The target is a HEPN domain-containing protein from unclassified Euryarchaeota.

Target sequence: MARRKSSLAASEEWFRKARRNLRVANANLDAGFVDVAAFYAQQAAEFALKALQIHRTGQFGRIHDLTRLSRELSAPPRILKLAALVTPAYVAARYPDAGGKITRRLAESMMEAARRIVRWVRRQMV

Starting minibinder sequence: DEDFEEFFELFENWNRDDLEEILRQLYQFIRILSKHGDDEEASETLEDYIEMYSRFYERFFEN

Computed backbone of the complex, before any changes:
Amino acid sequence: MARRKSSLAASEEWFRKARRNLRVANANLDAGFVDVAAFYAQQAAEFALKALQIHRTGQFGRIHDLTRLSRELSAPPRILKLAALVTPAYVAARYPDAGGKITRRLAESMMEAARRIVRWVRRQMV
Amino acid sequence: DEDFEEFFELFENWNRDDLEEILRQLYQFIRILSKHGDDEEASETLEDYIEMYSRFYERFFEN
């Protein structure tokens, strides 16, 4: 019942979910479900950033704006820009008339951005 | 700019029509966030997207 061990286990669980969401995103992209792939890429980035938040503070907020979350985690500007790229996928999924078509090329870029965010988080959790 | 290097890399070899679509999507997102100007979180996000739009335009559409 050590609080540190409980928080570490929760952090690792969220990070594992982040990696699983990247695999789901890739599978959906391969199947032609482009907007679904983009959504799971955004979810992967969010779960990774929340894993880092739990790793550092033992708790997490309910921020869906990845640039805000990244800023609170002191992410370098290069990570903030990647987070901003994947954020529209969440808005488009939540607000269908928000505009913008997610093309395959855009979804691929969002997935690569998410992968880079996940890699950065892993390095911060060592 | 080093801050945007990885971001711009994601769009290497994109044709102009695809790049214009990114601008349109960024603009639409800016419009949506602008309607929520009394929300502090939305306002901070808006500033990030205005910077991203400006830098994306400068990088791919100026010169």

Every structure and outcome below comes from computation rather than measurement.

The first candidate changes the binder's E to N at position 9, in helix 1, and E to F at position 21, in helix 2. It comes out behind the starting design in the prediction. Both mutations remove a negative charge, but neither design can be placed reliably on the target, so contacts offer no explanation. The starting design remains the template, the best design so far and the basis for the next comparison.

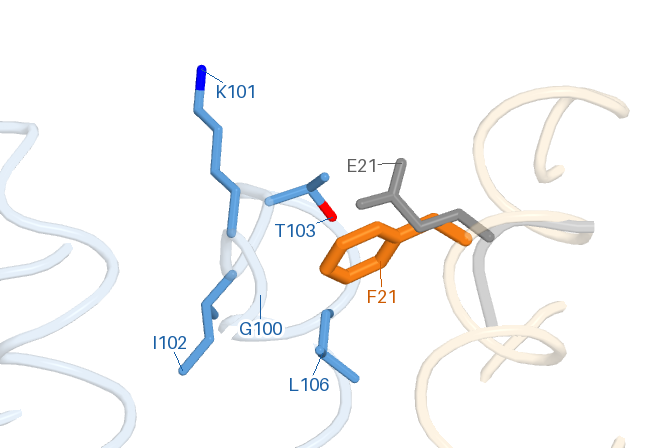
E to F at position 21, with the old side chain gray, the new one orange, and target residues G100 through T103 and L106 blue. These views use one predicted model apiece and draw its polar contacts as dashes; the description keeps to bonds found in a majority of the models.

Q to R at position 25, in helix 2, together with Y to D at position 49, in helix 3, is predicted to weaken binding. Two neutral side chains become charged. The binding mode is still uncertain, and neither mutation can be blamed alone.

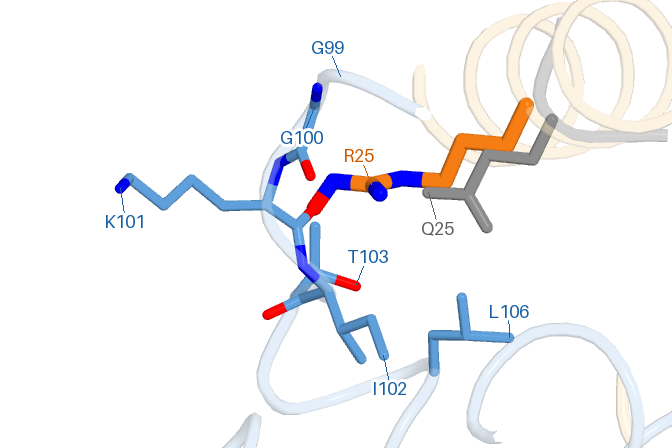
Q to R at position 25, with target residues G99 through T103 and L106.

In helix 1, E to K at position 6 is computed to be unfavorable. The charge reverses, but without a dependable complex the loss cannot be traced to a contact.

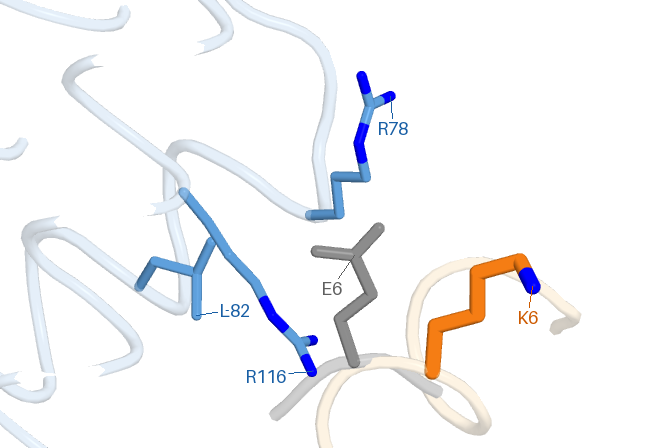
E to K at position 6, with the target's R78, L82 and R116.

Pairing E to A at position 21 with I to V at position 32 leaves predicted binding about the same. Shortening these helix 2 side chains does not settle where the binder sits, and the template stays.

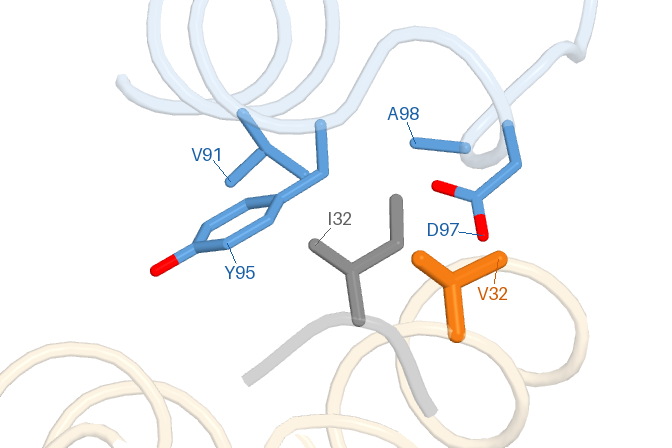
I to V at position 32, with the target's V91, Y95, D97 and A98.

The next candidate combines F to E at position 7, in helix 1, with F to S at position 29, in helix 2, and is expected to reduce affinity. Trading two aromatic rings for polar groups may cost hydrophobic packing, though no reliable contacts confirm this.

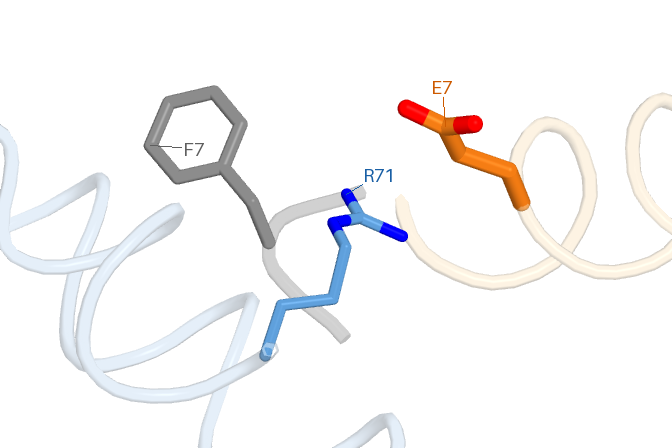
F to E at position 7, with the old binder laid onto the new pose and target R71 shown.

On its own, F to D at position 7 comes out behind in the prediction. Placement remains unresolved, but this single mutation suggests that a short, charged side chain is a poor substitute for the ring.

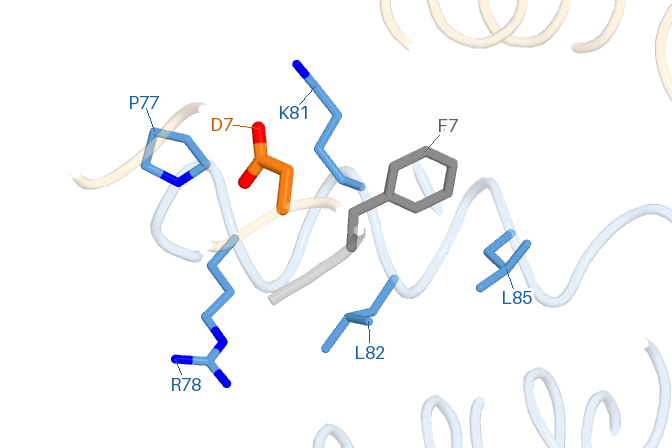
F to D at position 7, with the target's P77, R78, K81, L82 and L85.

F to W at position 7 is computed to be roughly neutral. A larger, mostly nonpolar ring seems tolerated, although the binder still has no clear seat on the target. The template keeps F7.

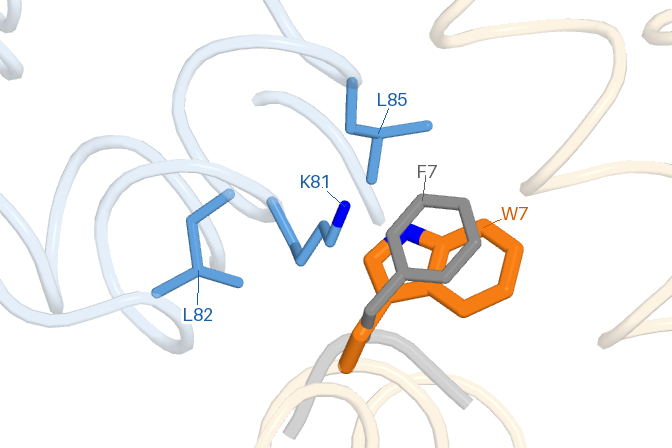
F to W at position 7, with the target's K81, L82 and L85.

With F to Y at position 7, binding is predicted to weaken. There are again no trustworthy contacts to compare. Since Y adds only a hydroxyl, and the bulkier W is tolerated, polarity may matter more than size here.

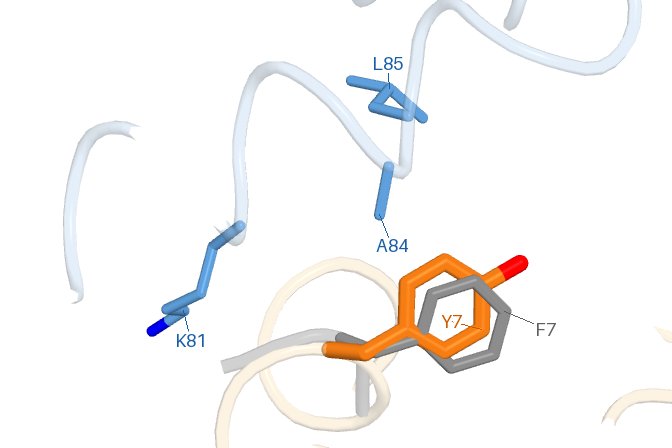
F to Y at position 7, with the old binder laid onto the new pose and target K81, A84 and L85 shown.

Further along helix 1, L to R at position 10 is expected to reduce affinity. A long, charged side chain replaces a hydrophobic one, but the complex is too uncertain to show why that hurts.

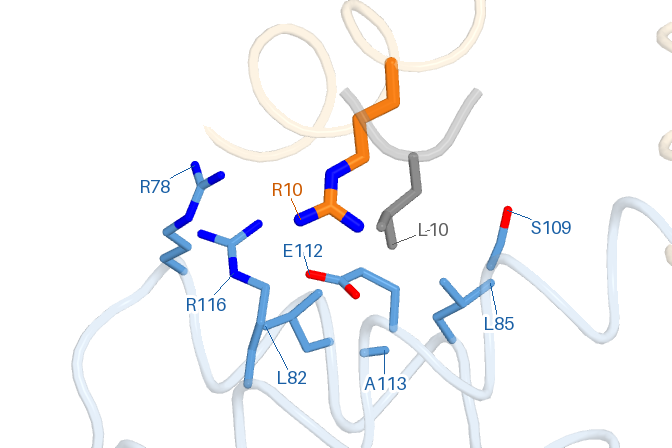
L to R at position 10, with target residues including L82, S109, E112, A113 and R116.

In helix 2, I to A at position 22 comes out far ahead in the prediction. The binder now has a well-defined position on the target, yet its A22 makes no consistent contact there. The benefit is probably indirect: a smaller side chain may let the helices pack or approach the target differently. This candidate becomes the template.

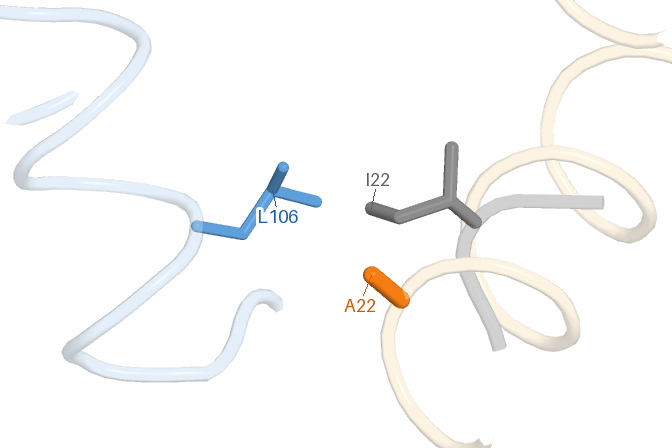
I to A at position 22, with the target's L106.

I to F at position 32 leaves expected affinity essentially unchanged. Binder I32 rests against target V91 and A98, and F32 keeps both while reaching Y95. Other contacts shift: binder W14 gains target L106, for example, while binder H36 and Y49 lose target Y95 and P88, respectively. Gains and losses may cancel, and I32 stays.

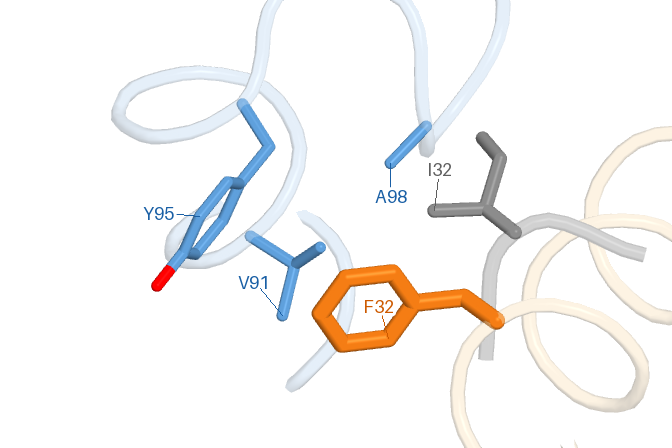
I to F at position 32, with the target's V91, Y95 and A98.

L to F at position 10 is predicted to weaken binding greatly. Binder L10 lies against target E112 and A113 and makes a backbone hydrogen bond to target S109. With F10, the binder loses its defined placement, suggesting that a rigid ring does not fit against this target helix.

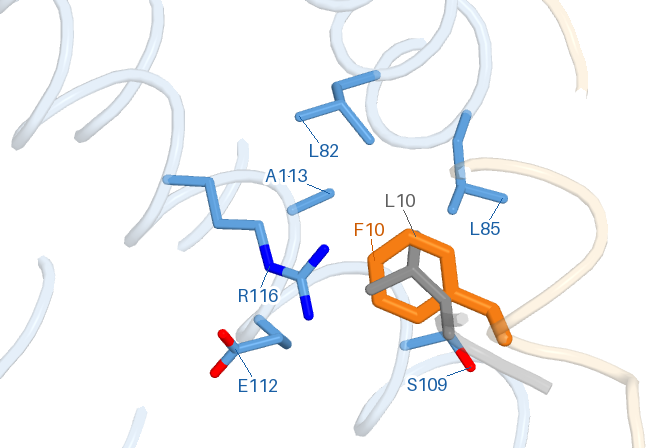
L to F at position 10, with the target's L82, L85, S109, E112, A113 and R116.

L to I at position 10 comes out level with the template in the prediction. Binder I10 retains target E112 and A113 and also touches S109 and R116, but lacks the backbone hydrogen bond. Nearby, binder E6 gains packing against target R78 and L82, and binder F11 moves from target L106 to S109. An aliphatic side chain of the same size appears to fit, and L10 is kept.

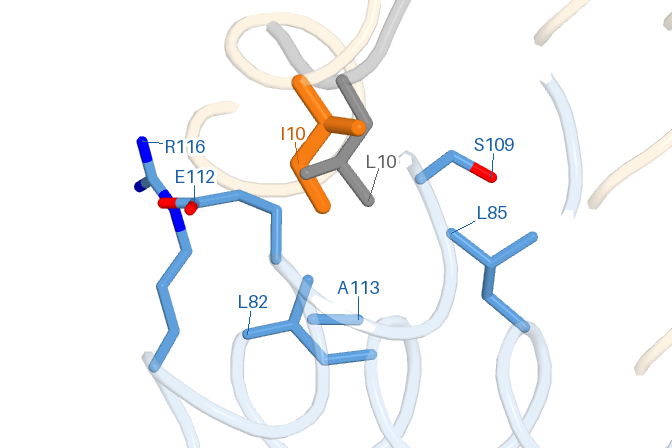
L to I at position 10, with the target's L82, L85, S109, E112, A113 and R116.

In helix 3, Y to F at position 49 is computed to be favorable. Both rings sit against target A84 and P88, so the contacts alone do not explain the gain. Removing the hydroxyl may make the ring easier to bury beside these nonpolar residues. F49 joins A22 in the template.

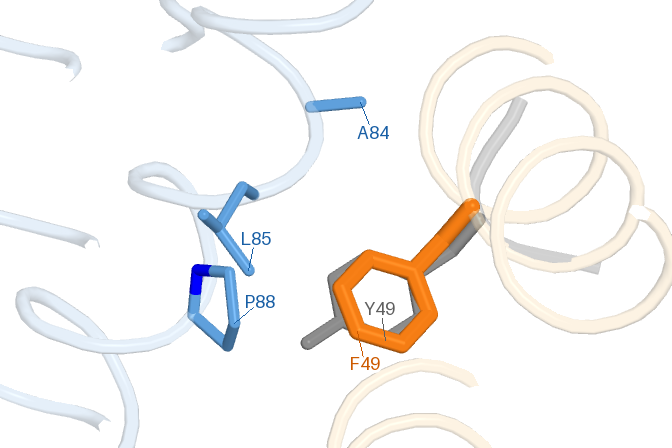
Y to F at position 49, with the target's A84, L85 and P88.

Q to F at position 25, in helix 2, and E to F at position 44, in the following loop, are together expected to enhance affinity. Binder Q25 hydrogen-bonds to the target backbone at K101 and T103 and touches I102, T103 and L106. F25 gives up those bonds and covers a largely nonpolar target patch of P88, G100, I102, L106 and M110.

At position 44, the binder exchanges a salt bridge with target R68 for packing against target D65, T87, Y90 and V91. Among other shifts, binder T45 gains a backbone hydrogen bond to target D65, and binder F29 leaves target I102 and M110 for V91. Added hydrophobic burial plausibly outweighs the lost polar bonds, though neither mutation can be credited separately. Both enter the template.

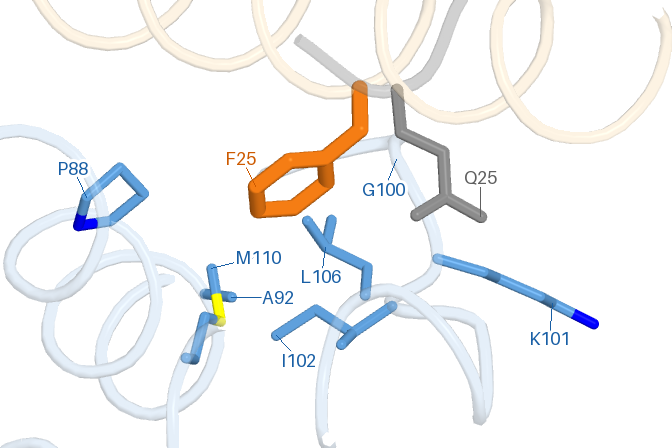
Q to F at position 25, with target residues including P88, G100, I102, L106 and M110.

F to W at position 29, in helix 2, is computed to be strongly unfavorable. Binder F29 contacts target P88 and V91, and W29 adds A92 and A98. Although binder L10 and F49 also gain contacts, binder F7, E21 and F25 lose target K81, T103 and G100, respectively. The larger ring may push other parts of the interface out of position. F29 stays.

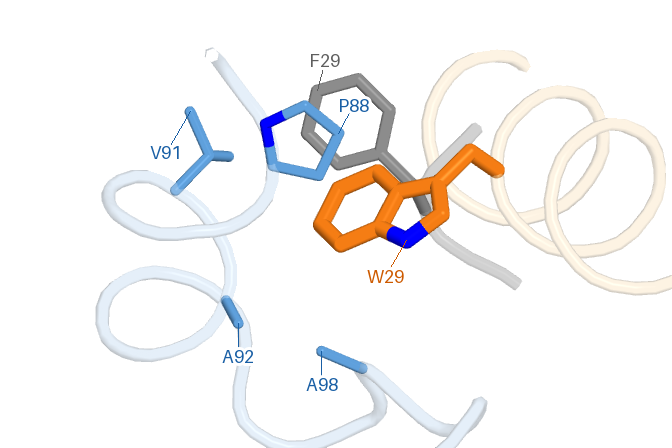
F to W at position 29, with the target's P88, V91, A92 and A98.

The best design overall carries I to A at position 22, Q to F at position 25, E to F at position 44 and Y to F at position 49. It comes out far ahead of the start in the prediction, with a confidently modelled interface.

Final sequence: DEDFEEFFELFENWNRDDLEEALRFLYQFIRILSKHGDDEEASFTLEDFIEMYSRFYERFFEN

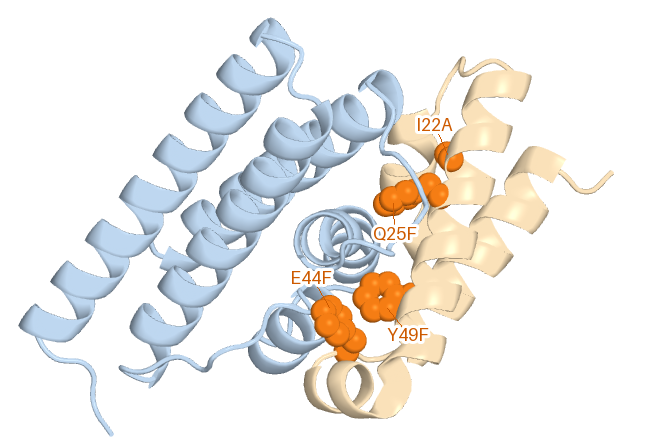
The whole final complex, with the target pale blue, the binder pale orange and side chains that differ from the start as orange spheres.

For this target, the predictions favor a hydrophobic center built from phenylalanines. Binder F25 and F29 cover the target surface around P88, V91, I102, L106 and M110, while binder F44 and F49 extend that coverage to target A84, T87 and Y90. In helix 1, binder position 7 meets target K81 and L85 and appears to suit a nonpolar ring, and position 10 suits L or I against target E112 and A113. Position 22 strongly favors A over I despite having no steady contact.

Complementary charges surround this center in the model: binder E6 pairs with target R78 and R116, and binder E9, D18, K35, D48 and E51 pair with target R116, R105, D97, R71 and K81, respectively. Most of these are not tested individually. The predictions argue against K at position 6, D or Y at position 7 and R at position 10, although those comparisons lack a reliable complex. They argue strongly against F at position 10 and W at position 29, where extra bulk appears to disturb an existing fit.